User: The target is a type II toxin-antitoxin system PemK/MazF family toxin from a Gemmatimonadota bacterium.

Target sequence: MRQFDDDRGDPWVASVAEEDGGDYKGRFYLVLEGGGANRGHPAVALTDVRWNSLKTARRTLGTMSGVELRRRLRSALGRSRAP

Starting nanobody, numbered sequentially along the chain: QVQLVESGGGLVQAGDSLRLSCAASGRTSSILYIAWFRQAPGKEREFVAAISWRLGLTYYADSVRGRFTISKDNAKNTVNLRMNSLKSEDTAIYYCAALVYFDGPITFDESNFNYWGQGTQVTVSS

The two are predicted to dock like this:
Amino acid sequence: MRQFDDDRGDPWVASVAEEDGGDYKGRFYLVLEGGGANRGHPAVALTDVRWNSLKTARRTLGTMSGVELRRRLRSALGRSRAP
Amino acid sequence: QVQLVESGGGLVQAGDSLRLSCAASGRTSSILYIAWFRQAPGKEREFVAAISWRLGLTYYADSVRGRFTISKDNAKNTVNLRMNSLKSEDTAIYYCAALVYFDGPITFDESNFNYWGQGTQVTVSS
Repeated sequence: MRQFDDDRGDPWVASVAEEDGGDYKGRFYLVLEGGGANRGHPAVALTDVRWNSLKTARRTLGTMSGVELRRRLRSALGRSRAP
Repeated sequence: QVQLVESGGGLVQAGDSLRLSCAASGRTSSILYIAWFRQAPGKEREFVAAISWRLGLTYYADSVRGRFTISKDNAKNTVNLRMNSLKSEDTAIYYCAALVYFDGPITFDESNFNYWGQGTQVTVSS
């Protein structure tokens, strides 16, 4: 797991989940779990960010920049708020 | 692909404590949240508490906050609900449920939970 701050300075934790339903490549995806200041959204699942293995996912997540994680968070929250 | 088994239900007196357990098996690596829901006779099923599988963050319905504690035993893949200061209105069938996949912002609506246990009865007598 990887901790980062959003644009407002609130803490989030990035982690890797495994999609249910089989043993196929690309089943690992990114999940961001928000700090207490982001009420209404305990987590955001980013199923468009995927890895072929847990080992690769954990290694890659450890090297992702805070800038990239914040950009992805902004995009996901913006899409969910726009009707 | 996830199996959930509840245990610990029973008949207790008002003011007593009771501990429910939810044992998860199968493809538990896909679990994002385990939650407890309950359904009293003649009422809709309602959210009670949830715990983040990987981070252990906890969430409670207002009706149980301060009285119930949800926790996870990582060694046993088991989620516990400690219920203190039980009241007659806590009488219900308690269900354990797993949320294993979602895209976008997550909410604890019961329709988002993919796997359900069979339920365990809790009866609180006066």

Expert: All the structures and outcomes here are model predictions, untested by experiment.

User: How does a candidate with binder swaps V100→T and I106→F fare against the starting design?

Expert: It is predicted to fare far worse, so the start remains the running best. In CDR3, V100 rests against the target's D20, while I106 touches the target's A43 and shares a backbone hydrogen bond with it. The candidate has no reliable pose, leaving the cause unclear.

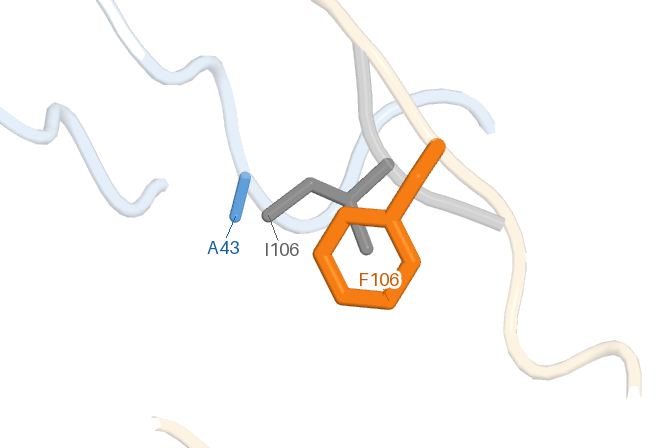
I106→F beside target A43, with the old side chain gray, the new one orange and target residues blue. The close-ups each come from a single predicted structure, whose polar contacts are dashed; only those that persist from model to model count as bonds in the text.

User: After S30→T and L57→Y, does the nanobody bind more or less avidly?

Expert: More avidly, the model suggests, and this becomes the running best. In CDR2, L57 only grazes the target's G34, whereas tyrosine lies across E33, G34, G35 and R39. A flat ring plausibly suits this glycine-rich stretch. In CDR1, T30 adds target E18 to its D20 contact, and binder R27 gains a salt bridge to target D23. Either swap could be responsible.

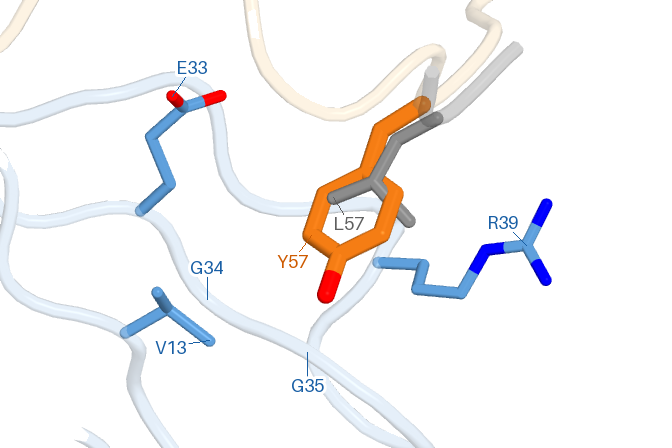
L57→Y with target E33, G34, G35 and R39.

User: My colleague thinks S29→A with Y33→W binds more poorly than the running best. Is that true?

Expert: Yes, binding is predicted to be far poorer, with no dependable pose. In CDR1, S29 hydrogen-bonds to the target's E18, and Y33 to the backbone of the target's A43. Both swaps remove a hydroxyl, which may explain the loss.

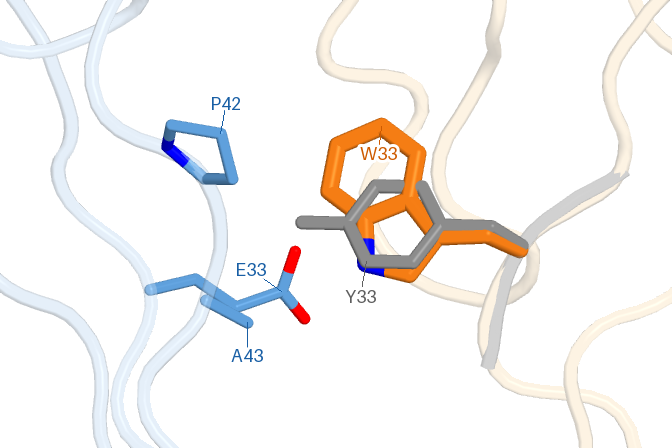
Y33→W, overlaid on the earlier pose, with target E33, P42 and A43.

User: How does L32→M with Y101→I compare?

Expert: Far worse in the prediction, and its placement is uncertain. The binder's L32 only brushes the target, but Y101 in CDR3 contacts target E19, Y29 and T47 and hydrogen-bonds to R50. Isoleucine lacks both ring and hydroxyl, making that swap the likelier cause.

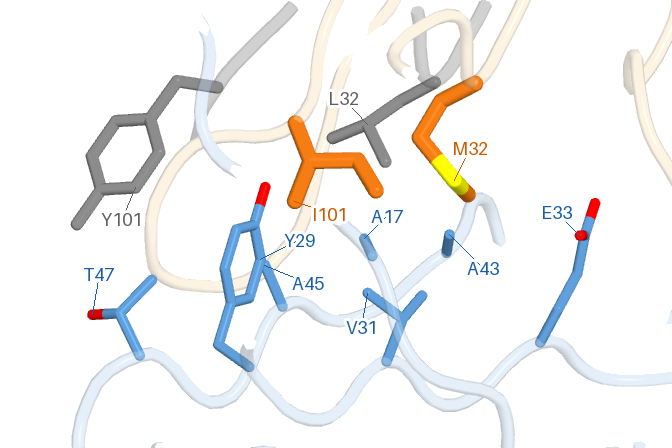
Y101→I and L32→M with target A17, Y29, V31, A45 and T47.

User: Do Y59→K, I106→N and Y115→A make binding more or less avid?

Expert: Much less avid, by the model, which finds no convincing pose. The binder's Y59 covers target G40 through P42, I106 meets A43, and Y115 hydrogen-bonds to D20. Three contacting side chains change together, so their effects cannot be separated.

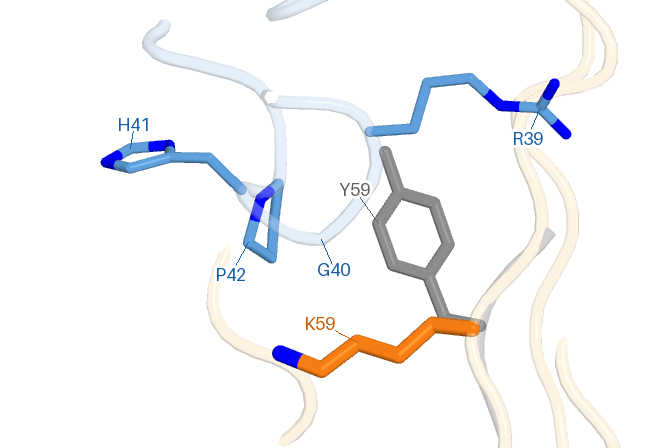
Y59→K, overlaid on the earlier pose, with target R39 through P42.

User: Is my colleague right that L55→V, Y57→D and Y101→P weaken binding?

Expert: Yes, predicted binding is far weaker. V55 keeps the target's V13 and E33 but loses M1. D57 gives up nearly all the tyrosine's contacts and brings a negative charge to the region of target E33. Of Y101's partners, P101 retains only target Y29. Losing the two rings probably matters most.

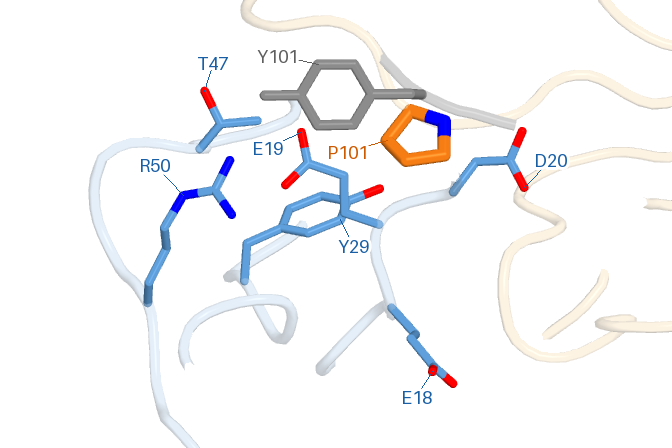
Y101→P with target E19, Y29, T47 and R50.

User: How does the S29→K, Y33→S candidate fare?

Expert: It is predicted to fare worse. K29 could in principle pair with the target's E18, yet it hardly reaches it, and serine's hydrogen bond disappears. S33 keeps a hydroxyl but seems too short to reach target A43. Binder Y57 also loses target R39.

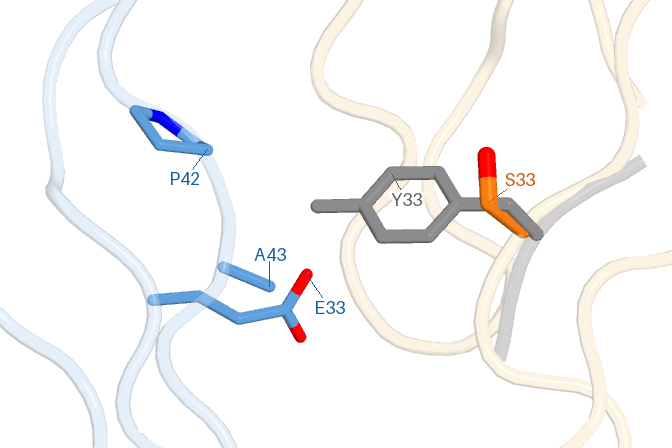
Y33→S with target E33, P42 and A43.

User: After T30→N, P105→M and I106→R, is binding more or less avid?

Expert: Far less avid, as computed. N30 only skims the target's E18 and D20, and M105 trades target V44 for H41 and L77. R106 loses the contact and backbone hydrogen bond with target A43, perhaps because a long, charged side chain suits that small nonpolar spot poorly.

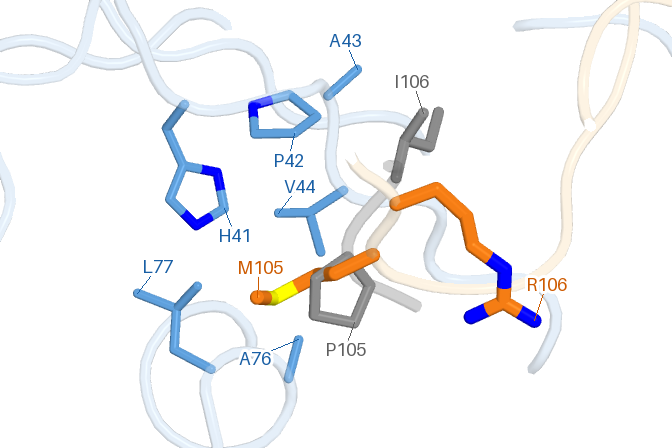
P105→M and I106→R with target H41 through V44 and L77.

User: My colleague expects R54→L with L55→V to bind more poorly. Does it?

Expert: No, it is predicted to bind more strongly and becomes the running best. In CDR2, R54 touches the target's A17 and hydrogen-bonds to the V16 backbone. Leucine gives up that bond and sits against S15 and A17, while V55 still meets V13 and E33. Compact nonpolar side chains may suit these target strands. Binder Y33 and Y59 also gain hydrogen bonds to target E33.

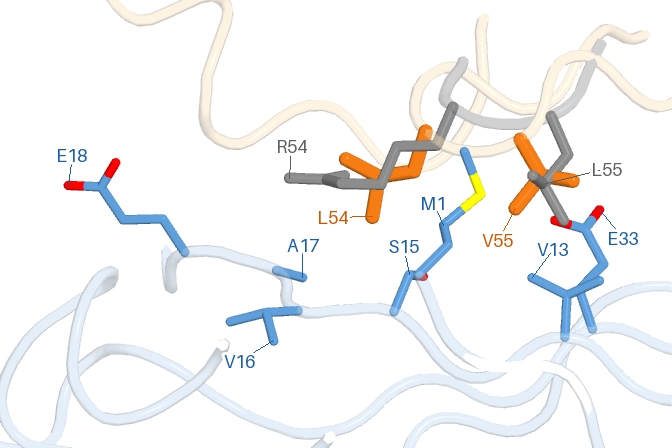
R54→L and L55→V with target V13, S15, V16, A17 and E33.

User: How does D103→N with F108→P compare with the running best?

Expert: The prediction is worse. In CDR3, D103 hydrogen-bonds to the target's T47 and F108 leans on its P42, and neither replacement keeps a stable contact. Binder Y33 and Y59 lose their bonds to target E33 too, suggesting a wider shift.

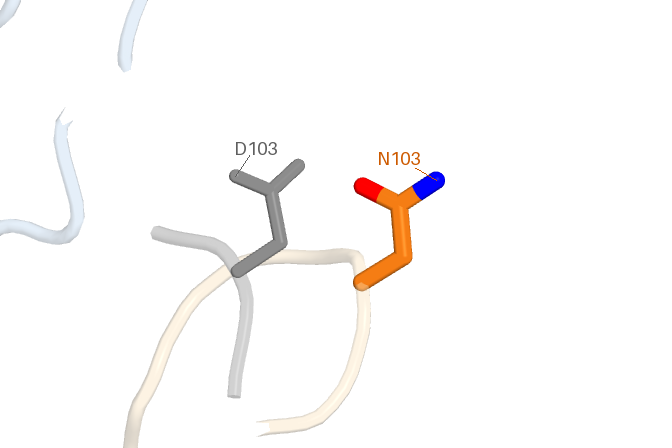
D103→N, with the old binder overlaid on the new pose and no target residue near enough to draw.

User: With S29→T and Y101→D, does it bind more or less avidly?

Expert: Much less avidly, the model indicates, without a trustworthy pose. Threonine retains the hydroxyl that S29 offers target E18. Aspartate is more drastic, replacing a ring with a negative charge near target E19, so it is the stronger suspect.

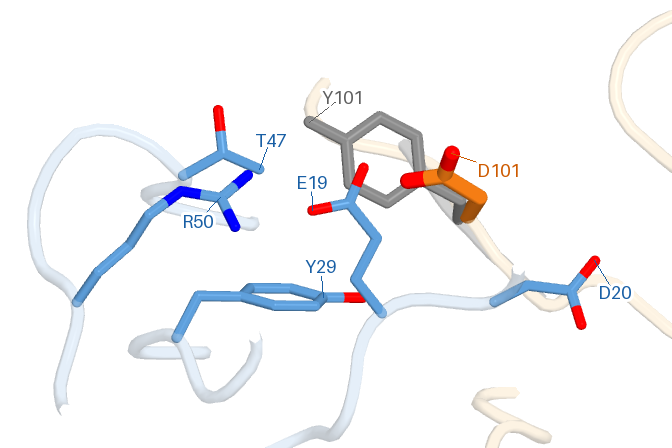
Y101→D, overlaid on the earlier pose, with target E19, D20, Y29, T47 and R50.

User: Is it true, as my colleague thinks, that L54→Y with D103→T binds more poorly?

Expert: Yes, far more poorly in the prediction. Y54 touches the same target residues as leucine, S15 and A17, while T103 loses target T47. Binder Y33 and Y59 both come away from target P42. The larger ring may disturb the fit, but neither swap is isolated.

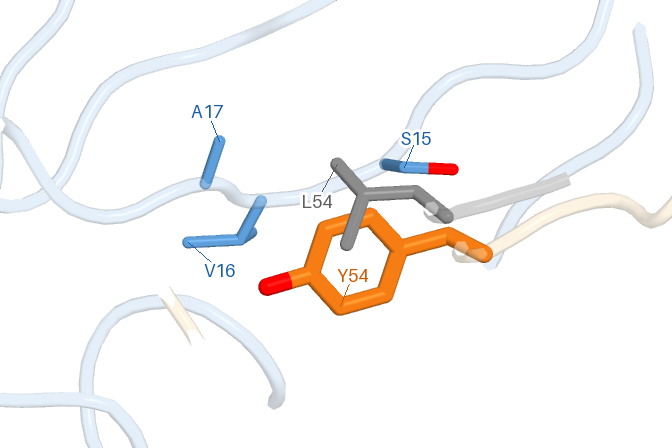
L54→Y with target S15, V16 and A17.

User: How does G104→L with I106→L fare?

Expert: It is expected to fare worse. The binder's G104 and I106 form backbone hydrogen bonds with the target's A45 and A43. Both bonds vanish, and L106 touches only P42. Glycine's flexibility and isoleucine's preference for an extended backbone may support this pairing.

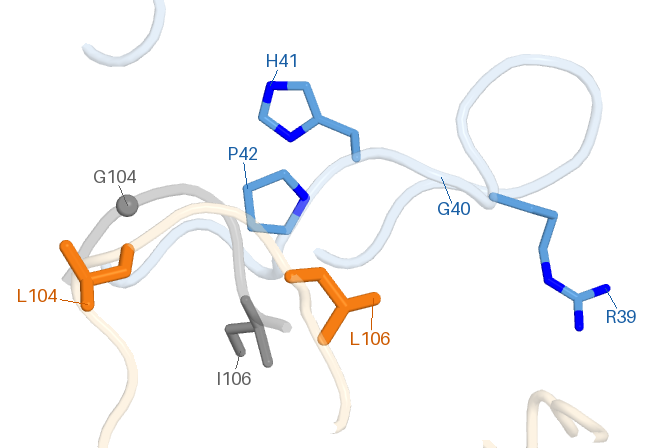
G104→L and I106→L, with the old binder overlaid on the new pose, near target R39 through P42.

User: After T30→S, F102→N and E110→P, is binding more or less avid?

Expert: More avid, by prediction, making this the running best. The restored S30 keeps target D20 but loses E18. In CDR3, N102 drops phenylalanine's faint contacts, and position 110 has no steady contact either way. Binder R27 now lies against target E18 and hydrogen-bonds to the E19 and G21 backbones, though binder Y33 and Y59 lose their bonds to target E33. Any benefit appears indirect.

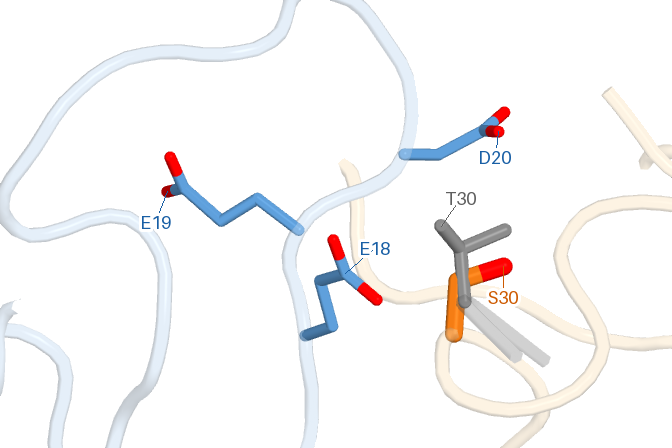
T30→S with target E18, E19 and D20.

User: My colleague suspects L54→S, V55→L and Y57→L bind more poorly. Do you agree?

Expert: Yes, the computed binding is far poorer. S54 loses leucine's contacts with target S15, V16 and V31. L55 regains target M1, but L57 keeps only E33 of the tyrosine's four partners. Reduced coverage by CDR2 is a plausible cause.

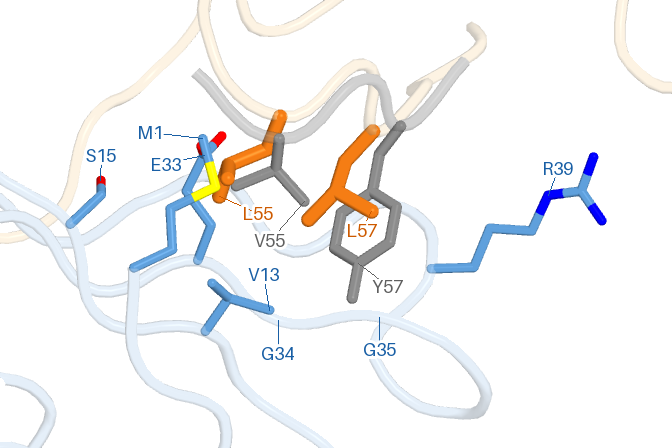
V55→L and Y57→L with target M1, V13, E33, G34, G35 and R39.

User: How does Y59→Q with D103→G compare?

Expert: It is predicted to fare better and becomes the running best. In the design it replaces, Y59 only grazes target R39 and D103 no longer holds the target, so there is little to lose. Q59 brushes target G40, and G103 has no steady contact. Binder Y101 gains target Y29, perhaps because glycine lets CDR3 settle, but the contacts explain little.

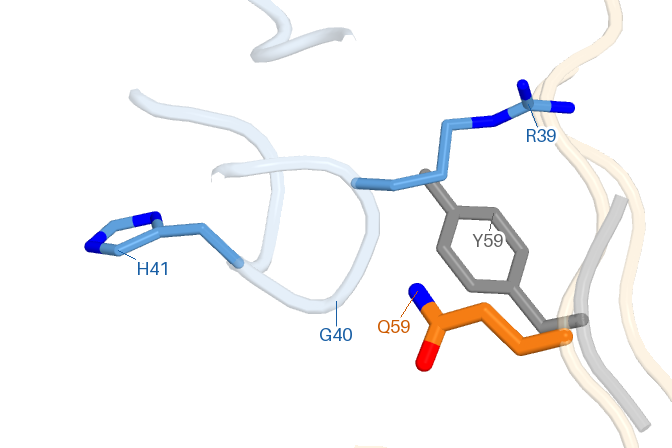
Y59→Q with target R39, G40 and H41.

User: Do L54→W and T58→I make it bind more or less avidly?

Expert: Less avidly, according to the model. L54 nestles against the target's S15, V16, A17 and V31, whereas tryptophan touches only S15, suggesting it is too bulky. Binder position 58 hardly meets target R39 with either side chain.

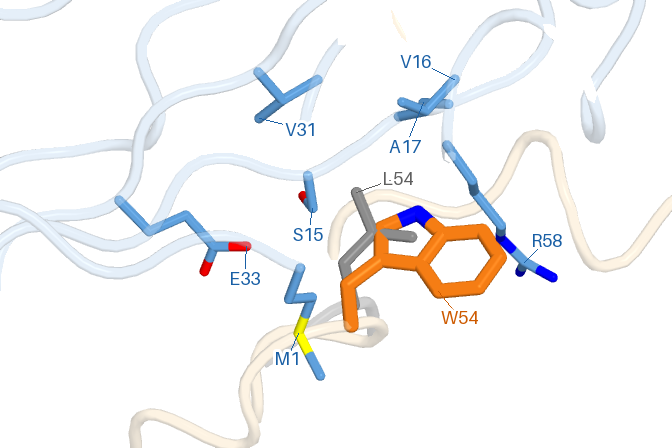
L54→W with target S15, V16, A17 and V31.

User: Is my colleague right that S30→R with Y101→F binds more poorly?

Expert: Yes, it is predicted to bind far more poorly. F101 keeps tyrosine's contacts with target Y29, A45 and T47, and R30 adds a salt bridge to target D20. However, binder Q1 loses its backbone hydrogen bond to D20, and binder R27 gains a D20 salt bridge while losing its packing on E18 and its bond to the E19 backbone. The added arginine may disrupt this network, though the missing hydroxyl could also matter.

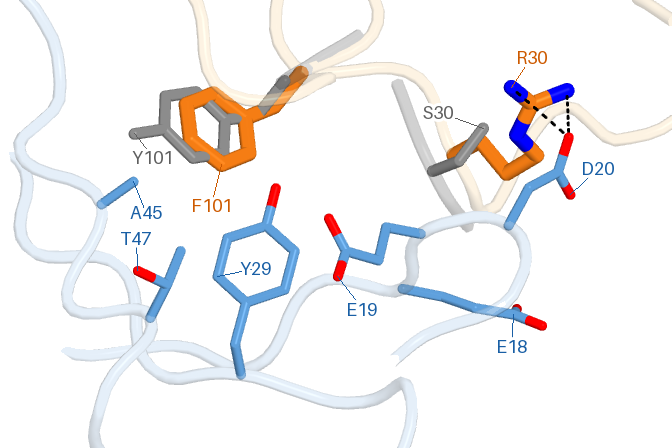
Y101→F and S30→R with target E18, E19, D20, Y29, A45 and T47.

User: Which design is best overall?

Expert: The one carrying R54→L, L55→V, L57→Y, Y59→Q, F102→N, D103→G and E110→P. It is predicted to bind far better than the start, with a confidently modelled interface.

Its sequence: QVQLVESGGGLVQAGDSLRLSCAASGRTSSILYIAWFRQAPGKEREFVAAISWLVGYTQYADSVRGRFTISKDNAKNTVNLRMNSLKSEDTAIYYCAALVYNGGPITFDPSNFNYWGQGTQVTVSS

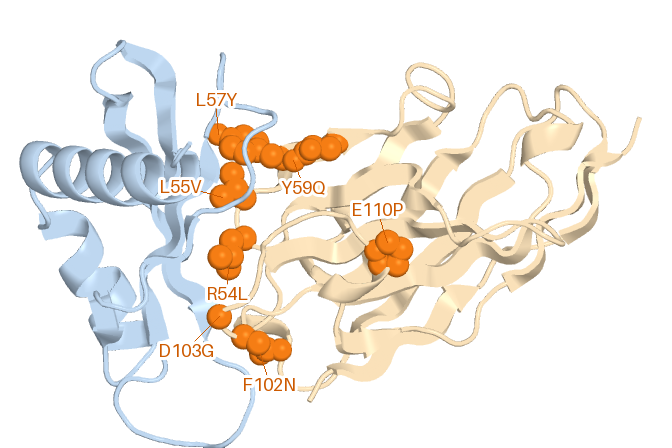
The final complex, with the target pale blue, the binder pale orange and changed side chains as orange spheres.

User: What does this target want from a binder?

Expert: At the target's acidic stretch from E18 to D23, the predictions favor one positive binder residue, R27, supported by small serines at 29 and 30 and by V100 and Y115 against D20. On the target's strands, they favor moderate nonpolar side chains, with binder L54 over S15 through A17 and V31, and V55 against V13. They also favor binder tyrosines at 57 across target E33 through G35 and R39, at 33 against A43, and at 101 against Y29, A45 and T47, along with I106 on P42 and A43.

They disfavor extra positive charge at binder positions 29 and 30, aromatic or very small residues at 54, and replacing those tyrosines, G104 or I106. Every candidate combines swaps, so these preferences for individual positions remain inferences.